The target is the activating protein of the anaerobic ribonucleoside-triphosphate reductase from a member of the Bacillaceae, and the sequence shown may be one domain of it. Enzymes of this family use an iron-sulfur cluster to install a radical on the reductase, which makes DNA building blocks without oxygen.

Target: MMEIARVLSIYHDSVVDGEGLRTVIFFAGCPHYCKGCHNPRSWNIRNGREMDVQQIVKEAWNPLTDITLSGGDPFFQAEAAASVARQLKELGKNIWAYTGWTIEELRENKDPHQLELLKYVDVLVDGPFILAERDLTLSFRGSRNQRIIEMGNE

The binder was a nanobody, a single antibody domain of 120 residues that reaches its target mainly through three loops, CDR1, CDR2 and CDR3. Residues in both chains are numbered sequentially from the first one shown.

Starting design: QVQLQESGGGLVQPGGSLRLSCAASGSLTSFVSMGWYRQDPGKGRELVALILSSGLTLYAGSVKGRFTISRDNAKNTVYLEMSSLKPEDTAVYYCNARNRLTPKRYEDFWGQGTQVTVSS

Computed backbone of the complex, before any changes:
């Protein structure tokens, strides 16, 4: 089955987008419009290039790294992001994901694709960037309201 | 219980070819991935190639372009076609099969290994 996503970039060997050495998939599209956003170009899904899911998995796979789903918001393209995450989990990767939703919002949205994506996420960094709560001393977060949530092995 | 049986190893000269096979038998008939790892004495197992149930193939950089992995689902068998073999490819090659227990937890099965030796 061929599924398609809009992707801004795939960046290898990051040490700032989650614990350990990681390959980061920057998905296009974000509905949050946070004031002071570090990448407002990511808001428009049309700024991403079209990639099928198998291409994304193949380009993101790196024997030395784990995976971070980031960009705009991967939960905005949840069907494709879940398929990418599932295949990377099958390849033994630890997965971090960044989202501007809170985990409570994701669970209450009742979007089956967002719920499916959550199943494959090991660590969720949730919550929107809030400029008034920006704190440059934080690891893996931009503002104090955001949380680093270990999702368990359910 | 799952059992993995490798075959096809042996001695070959540099530039030669070998075909490894691994047949899975036992209580599980479907795996999310199968593949090959190799190991030098005193070191950990190094990934060589993987094939997912979707058909997606992945290779270590050192073997890309020279090795081809394939899978016969009807026979529950994975193959590694090795060509342009180099002395650096000498290792014990282990078959791996991976089963999903939960969305985040997996179980690995391993074969006993087959020796591949590339020397003149």
């Amino acid at each position: 089955m061929m599924e398609i996503a809009r992707v801004l970039s795939i960046y290898h060997d990051s040490v700032v987008d989650g614990e350990g050495l990681r390959t980061v998939i920057f998905f296009a599209g974000c509905p949050h419009y946070c004031k002071g956003c570090h990448n407002p170009r990511s808001w428009n899904i049309r700024n991403g290039r079209e990639m099928d899911v198998q291409q994304i998995v193949k380009e993101a796979w790196n024997p030395l790294t784990d995976i971070t789903l980031s960009g705009g918001d991967p939960f905005f393209q949840a069907e494709a992001a879940a398929s990418v995450a599932r295949q990377l989990k099958e390849l033994g990767k630890n997965i971090w994901a960044y989202t501007g939703w809170t985990i409570e919002e994701l669970r209450e949205n009742k979007d089956p694709h967002q719920l499916e994506l959550l199943k494959y996420v090991d660590v969720l960094v949730d919550g929107p960037f809030i400029l008034a709560e920006r704190d440059l001393t934080l690891s893996f977060r931009g503002s104090r309201n955001q949380r680093i949530i270990e999702m368990g092995n359910e | 219980q799952v059992q993995l049986q490798e075959s096809g190893g042996g001695l070959v000269q540099p530039g030669g070819s070998l075909r490894l096979s691994c047949a899975a038998s036992g209580s599980l008939t479907s795996f999310v991935s199968m593949g090959w790892y190799r190991q030098d004495p005193g070191k950990g197992r190094e990934l060589v190639a993987l094939i997912l149930s979707s058909g997606l193939t992945l290779y270590a950089g050192s073997v890309k372009g020279r090795f081809t992995i394939s899978r016969d689902n009807a026979k529950n068998t994975v193959y590694l076609e090795m060509s342009s073999l180099k002395p650096e490819d000498t290792a014990v090659y282990y078959c791996n099969a991976r089963n999903r227990l939960t969305p985040k937890r997996y179980e690995d099965f391993w074969g006993q290994g087959t020796q591949v030796t590339v020397s003149s």

Every structure and every verdict on binding described here came from a structure prediction model that scored the interface; nothing was measured in a laboratory.

The site combined two kinds of surface. One was largely helical: Gln54, Val57 and Lys58, with Trp61 in a nearby loop, and a second stretch from Arg86 to Leu91. The other comprised the segment from Leu118 to Asp122 and the loop from Met151 to Glu154, where much of the exposed surface was backbone.

In the starting model, the nanobody's CDR2 leucines, Leu52, Leu56 and Leu58, covered the first surface, helped by Leu47 from the framework. Val32 of CDR1 lay against the target's Glu90, and Arg100 of CDR3 formed a salt bridge with that same glutamate. Farther along CDR3, Pro103, Lys104 and Arg105 covered the second surface, while Tyr106 rested on the target's Lys89 and Glu90. Each step below altered the working design, meaning the best one so far.

## Step 1: L58S

This change replaced a CDR2 leucine with serine, and predicted affinity decreased sharply. The working design stayed as it was. Leu58 had been in contact with the target's Lys58, Trp61 and Leu91, a mostly nonpolar patch. With Ser58 the model no longer settled on a trustworthy arrangement of the two proteins, so no new contacts could be read. A likely reason is that serine is too small and polar to replace the greasy surface leucine offered to Trp61 and Leu91.

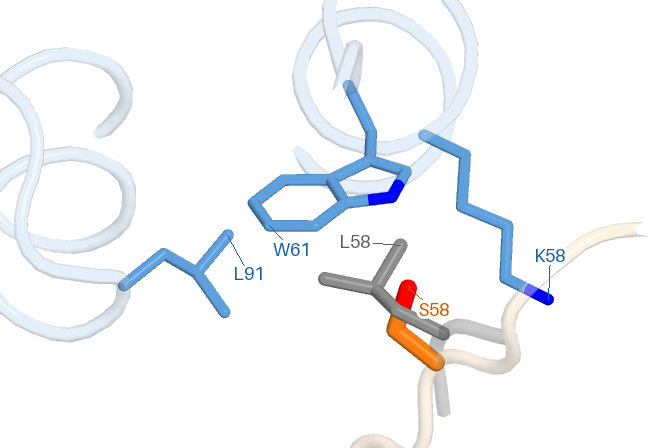
Close-up of L58S, with the old side chain in gray, the new one in orange, and the target's Lys58, Trp61 and Leu91 in blue. In every panel, a dashed line is a polar contact in that particular model; the text counts only contacts that most of the models share.

## Step 2: R98E

Here a CDR3 arginine became glutamate, reversing its charge. The variant was far inferior by the score, and the working design was kept. Arg98 had made only light contact with the target's Glu90, Leu91 and Gly92, yet the variant gave no reliable pose. Charge offers a plausible explanation: a binder glutamate beside the target's Glu90 would place two negative charges close together.

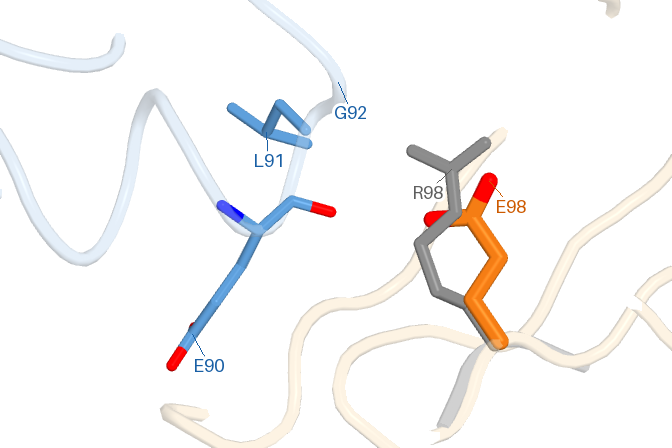
Close-up of R98E, with the variant laid onto the earlier design's pose and the target's Glu90, Leu91 and Gly92 drawn.

## Step 3: P103G

This change put glycine in place of a CDR3 proline. The calculation strongly disfavored it, so Pro103 remained. The proline had rested against the target's Lys119 and Tyr120, and with Gly103 the predicted complex lost its definition. Glycine has no side chain to cover those residues and makes a loop more flexible, either of which could have contributed.

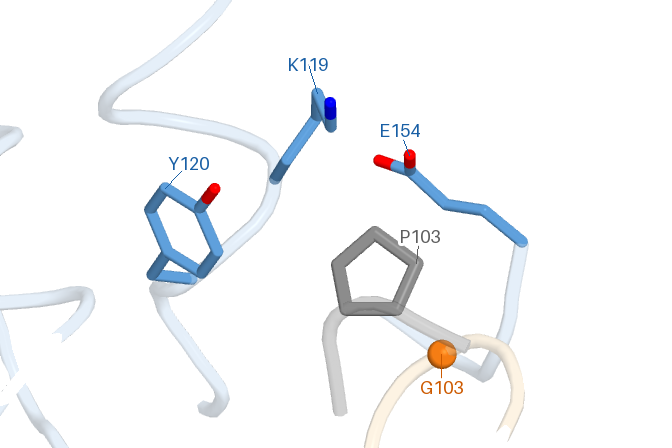
Close-up of P103G, with the target's Lys119, Tyr120 and Glu154 drawn.

## Step 4: R105I

An arginine near the end of CDR3 was changed to isoleucine. Predicted affinity decreased by a large margin, and the change was not carried forward. Arg105 had lain against the target's Asn153, a polar residue. No dependable placement emerged for Ile105. Isoleucine lacks arginine's charge and hydrogen-bonding ability, so it was probably a poorer partner for an asparagine.

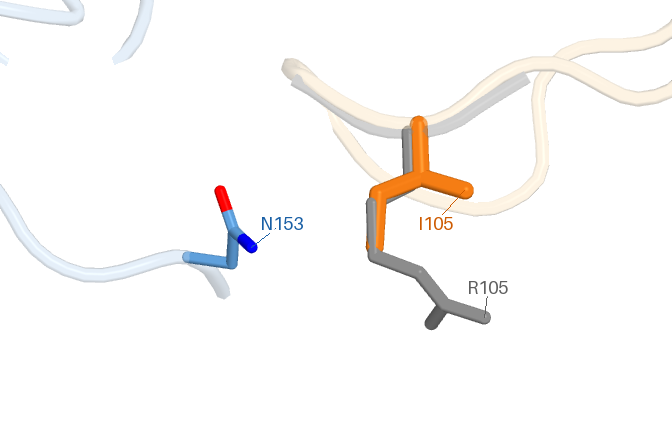
Close-up of R105I, with the target's Asn153 drawn.

## Step 5: T102H

This change exchanged a CDR3 threonine for histidine. The variant was inferior by the score, though the drop was less severe than in the steps above, and Thr102 was retained. The threonine had only grazed the target's Asn153 and Glu154, and the model could not place the histidine variant with confidence. Such light contacts explain little by themselves; the added bulk of histidine may have been hard to fit.

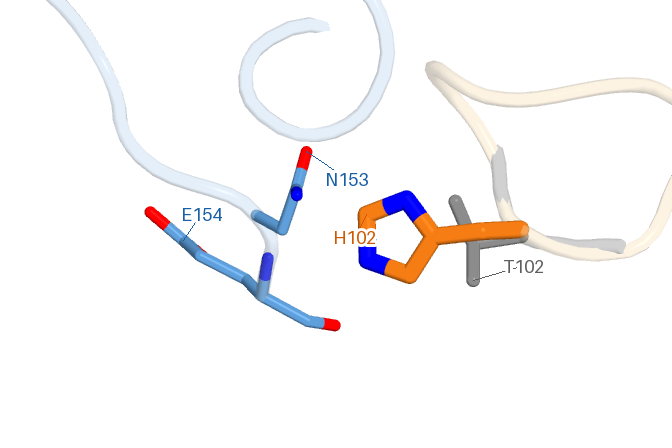
Close-up of T102H, with the target's Asn153 and Glu154 drawn.

## Step 6: L58N

Position 58 came up again, this time with asparagine replacing the leucine. The calculation disfavored it heavily, and the working design did not change. The contacts at stake were the same: the target's Lys58, Trp61 and Leu91. Again the predicted pose was unreliable. Asparagine is closer to leucine in size than serine is, which suggests that polarity, and not just lost volume, was a problem here.

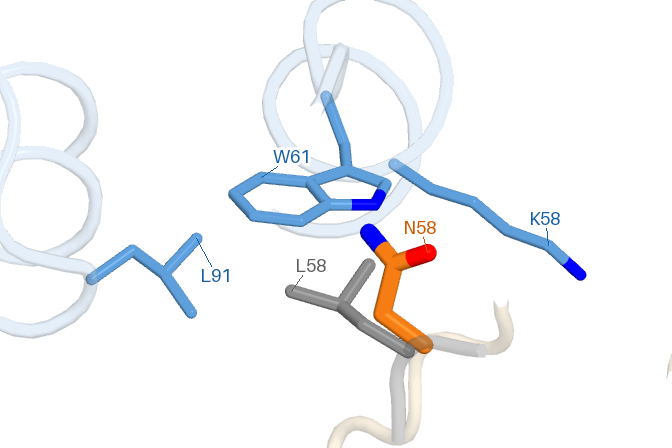
Close-up of L58N, with the target's Lys58, Trp61 and Leu91 drawn.

## Step 7: E107R

This change swapped a glutamate late in CDR3 for arginine, another reversal of charge. Predicted affinity increased, and Arg107 became part of the working design. Neither the old side chain nor the new one kept a steady contact with the target. The modelled contacts therefore do not explain the gain, and the honest reading is that its cause is unknown.

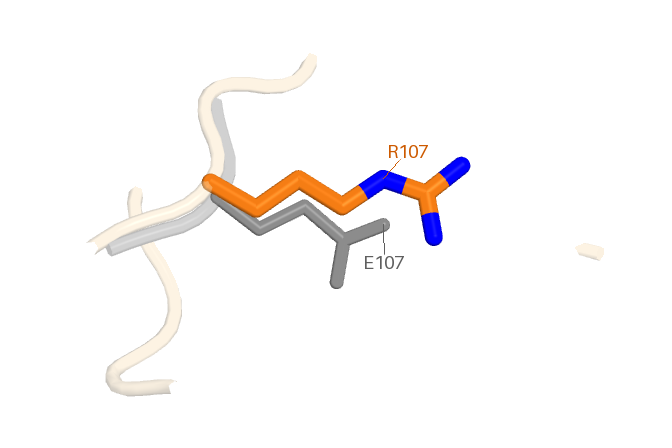
Close-up of E107R, where no target residue is near enough to be drawn.

## Step 8: S54N

In CDR2, a serine was changed to asparagine. The variant proved far inferior by the score, and Ser54 stayed. This serine had only brushed the target's Gln54 and Gln87, and Asn54 left the model without a credible pose. Asparagine is also polar, so a loss of polarity cannot be the reason. Its larger size may have been, but contacts this faint do not settle the matter.

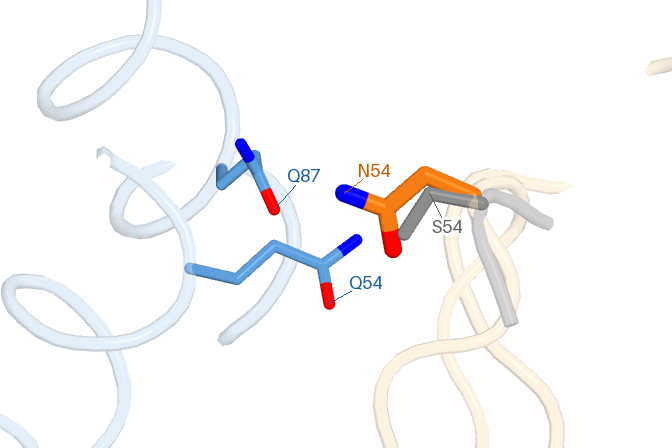
Close-up of S54N, with the variant laid onto the earlier design's pose and the target's Gln54 and Gln87 drawn.

## Step 9: L58P

Proline now took the place of Leu58. By the calculation this change was strongly disfavored, and leucine held its position in the working design. The leucine's contacts with the target's Lys58, Trp61 and Leu91 had no readable counterpart in the variant. Proline is nonpolar, so polarity cannot account for this result as it might for serine and asparagine. Its rigid ring, which restricts the backbone, is a more likely culprit.

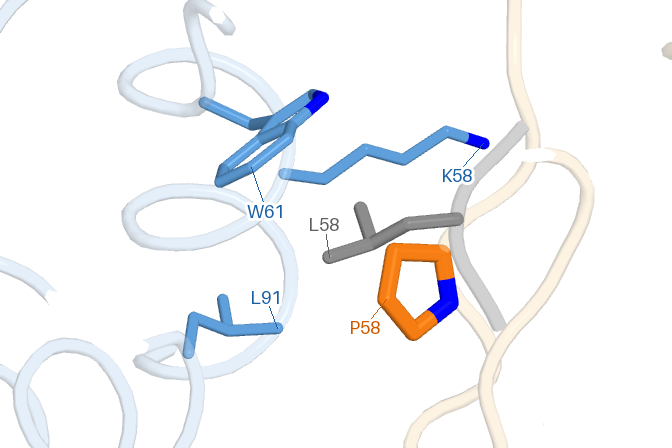
Close-up of L58P, with the target's Lys58, Trp61 and Leu91 drawn.

## Step 10: L52V

Another CDR2 leucine, Leu52, was shortened to valine. Predicted affinity fell steeply, and the change was dropped. Leu52 had packed against the target's Leu91, one nonpolar side chain against another. Valine keeps that character but is smaller by one carbon, and no confident complex was predicted with it. The shorter side chain may simply have filled the space beside Leu91 less well.

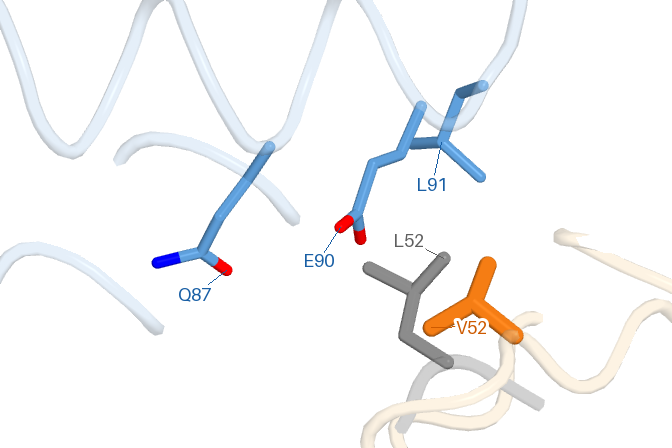
Close-up of L52V, with the target's Gln87, Glu90 and Leu91 drawn.

## Step 11: R105G

This change reduced Arg105 to glycine. The score placed the variant far below the working design, which went forward unaltered. As before, the contact in question was with the target's Asn153, and the model gave no firm pose without the arginine. Glycine removes the whole side chain, whereas isoleucine had replaced it with a nonpolar one. Since both failed by the score, a long, polar side chain appears to matter here.

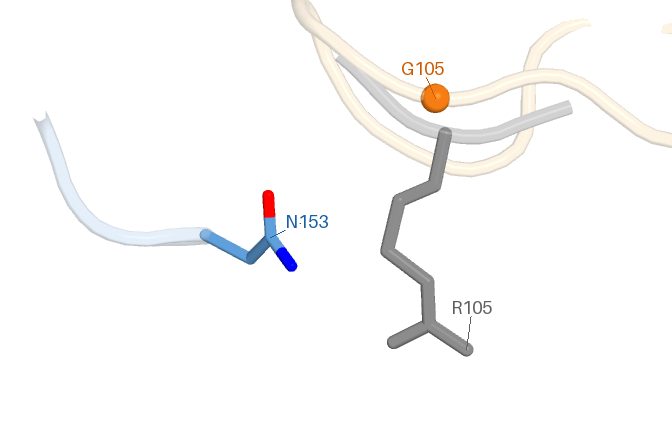
Close-up of R105G, with the target's Asn153 drawn.

## Step 12: L58D

Aspartate was placed at position 58 of the binder. Predicted affinity dropped heavily, and Leu58 remained. The target's Lys58 might seem to invite a negative charge, but Trp61 and Leu91 lay in the same patch, and no convincing pose appeared. Burying a charge against those nonpolar residues was probably too costly for any attraction to the lysine to repay.

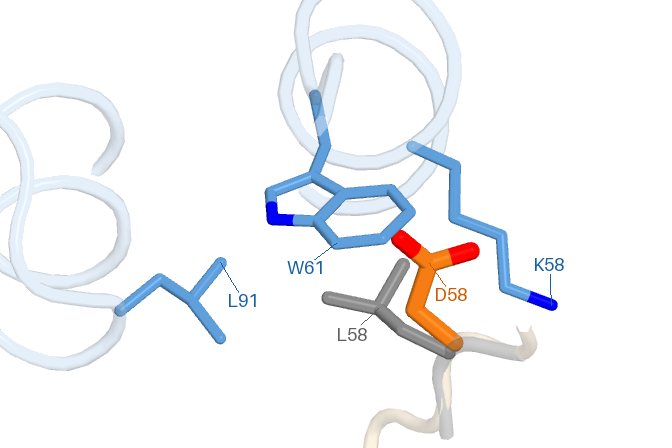
Close-up of L58D, with the variant laid onto the earlier design's pose and the target's Lys58, Trp61 and Leu91 drawn.

## Step 13: R98P

Arg98 was changed to proline. The variant was inferior by the score, clearly but not drastically, so the arginine was kept. In the working design, Arg98's side chain hydrogen-bonded to the backbone of the target's Glu90; Pro98 only skimmed that residue.

This time the pose could be read, and it had shifted. The binder's Ser33 and Leu50 gained contacts with the target's Glu90 and Trp61, and the backbone of Ser53 formed a hydrogen bond with Glu90. In exchange, Arg100 lost its salt bridge with Glu90, and Lys104 lost its packing on Lys89 and Tyr120. Proline's side chain cannot hydrogen-bond, which probably explains the loss at position 98 itself.

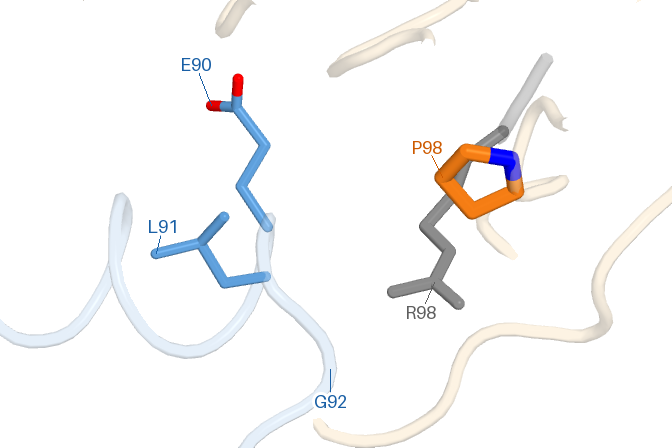
Close-up of R98P, with the target's Glu90, Leu91 and Gly92 drawn.

## Step 14: P103L

Leucine replaced Pro103. The calculation disfavored this change by a wide margin, and the working design was unchanged. Proline's contacts with the target's Lys119 and Tyr120 were again the ones at risk, and the variant had no well-defined pose. Leucine is nonpolar and larger than proline, so greasy surface alone was evidently not enough. Proline's compact, rigid shape may be what suited this spot, which would also fit the result with glycine.

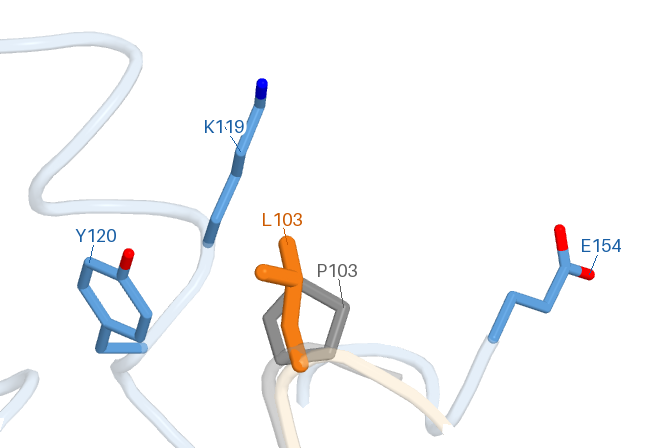
Close-up of P103L, with the target's Lys119, Tyr120 and Glu154 drawn.

## Step 15: T102L

Thr102 was changed to leucine. Predicted affinity decreased greatly, and threonine stayed in place. In the working design it lay against the target's Glu154; with Leu102 the model lost confidence in the complex. Leucine is bulkier than threonine, as histidine was, and it is also nonpolar, a poor match for a charged glutamate.

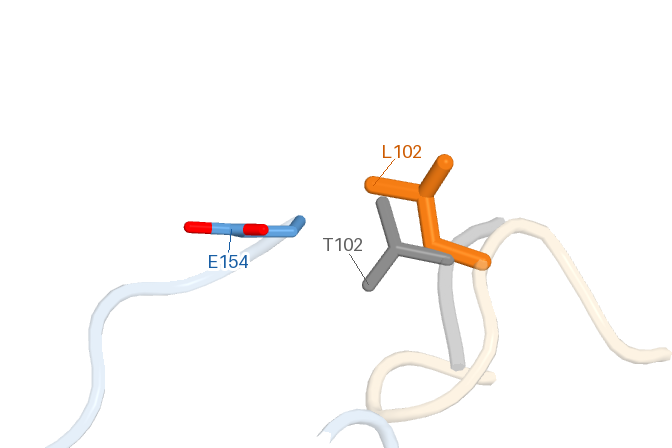
Close-up of T102L, with the target's Glu154 drawn.

## Step 16: L58V

Valine took the place of Leu58. The variant was far superior by the score and became the working design. Val58 kept the packing on the target's Trp61 and Leu91 but gave up the contact with Lys58.

Neighboring contacts changed too. Ser33's side chain hydrogen-bonded to the backbone of Glu90, Leu50 packed on Leu91, and Leu52 reached Gln87, while Lys104 lost a hydrogen bond to the backbone of Val121. Valine is nonpolar like leucine but smaller, which may have let the surrounding CDR residues sit closer to the target.

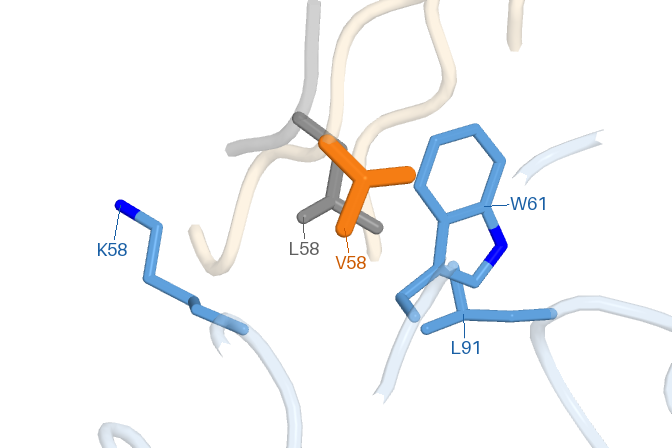
Close-up of L58V, with the target's Lys58, Trp61 and Leu91 drawn.

## Step 17: K104R

A CDR3 lysine became arginine, preserving the positive charge. The calculation favored the change, and Arg104 entered the working design. Lys104 had hydrogen-bonded to the backbone of the target's Lys119 and Gly152. Arg104 kept both bonds and added others to the backbone of Leu118, Val121 and Met151. It still packed on Lys119 and Met151 but lost its contacts with Tyr120 and Asp122. Arginine can form more hydrogen bonds at once than lysine, a likely advantage beside so much exposed backbone.

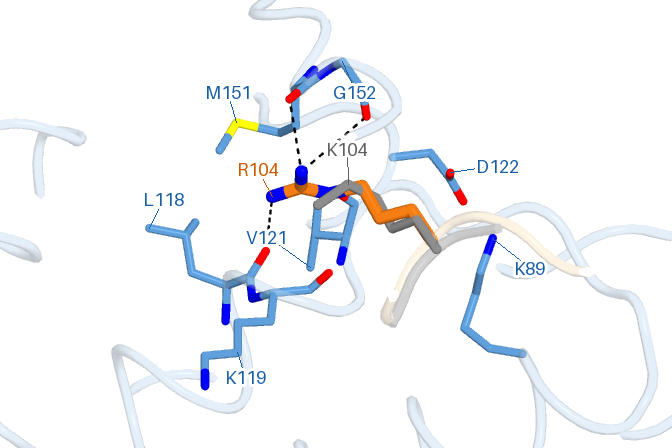
Close-up of K104R, with the target's Lys89, Leu118, Lys119, Val121, Asp122, Met151 and Gly152 drawn.

## Step 18: S54N

The serine-to-asparagine change was tried again, now alongside Val58 and Arg104. Predicted affinity once more decreased sharply, and Ser54 was kept. The serine still touched the target's Gln54 and Gln87 only lightly, and the variant still lacked a trustworthy pose. The verdict thus held in both settings. Asparagine's extra size remains a possible reason, though the contacts do not demonstrate it.

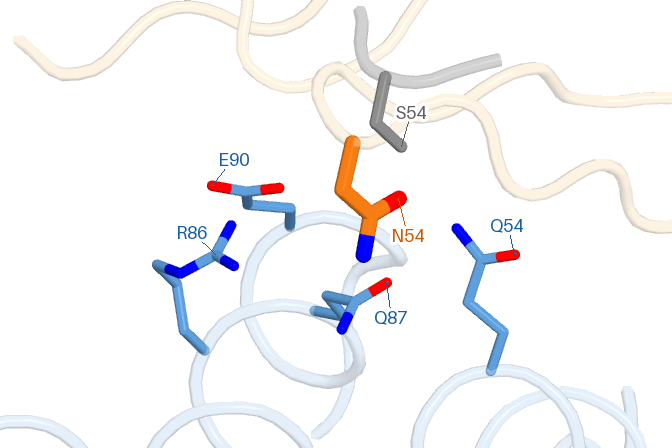
Close-up of S54N, with the variant laid onto the earlier design's pose and the target's Gln54, Arg86, Gln87 and Glu90 drawn.

## The best design

The best design was the one reached at step 17, carrying E107R, L58V and K104R. It was far superior to the starting design by the score, and its interface was predicted with confidence.

Best design: QVQLQESGGGLVQPGGSLRLSCAASGSLTSFVSMGWYRQDPGKGRELVALILSSGLTVYAGSVKGRFTISRDNAKNTVYLEMSSLKPEDTAVYYCNARNRLTPRRYRDFWGQGTQVTVSS

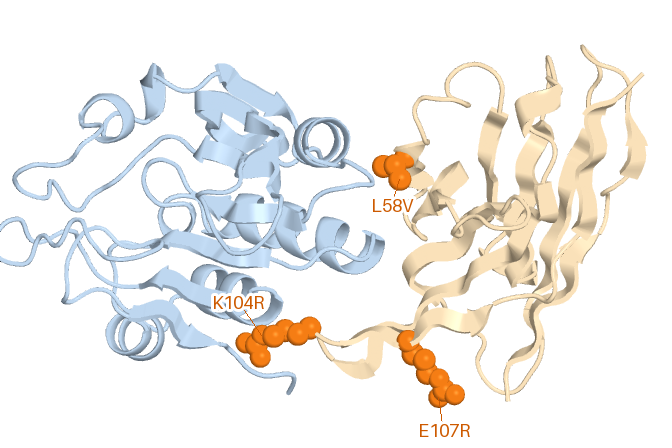
The whole complex, with the target in pale blue, the binder in pale orange, and the side chains that differ from the starting design as orange spheres.

## What this target wants from a binder

The predictions favor a nonpolar CDR2 against the target's Trp61 and Leu91, with each side chain closely matched in size. At position 58, valine was superior to leucine, while serine, asparagine, aspartate and proline were all strongly disfavored. At position 52 the preference ran the other way, with leucine far ahead of valine. Nearby, Ser54 is best left alone, since asparagine failed by the score twice.

Around the target's Glu90, the predictions favor arginine at position 98, where its side chain can hydrogen-bond to the backbone; glutamate and proline were both inferior. Arg100, with its salt bridge to Glu90, looks worth keeping, although it was never changed directly.

Along the target's 118–122 and 151–154 segments, arginine at position 104 was favored over lysine, in keeping with its additional hydrogen bonds to backbone. Its neighbors tolerated little. Threonine at 102 outscored the bulkier histidine and leucine, proline at 103 outscored both glycine and leucine, and arginine at 105 outscored isoleucine and glycine.

Arginine at 107 was also favored, but without a contact to explain it, so it is a result to remember rather than a rule to apply elsewhere. The main things to avoid are polar or charged groups against Trp61 and Leu91, a negative charge at position 98 near Glu90, and the assumption that a substitution which helps at one position will help at the next.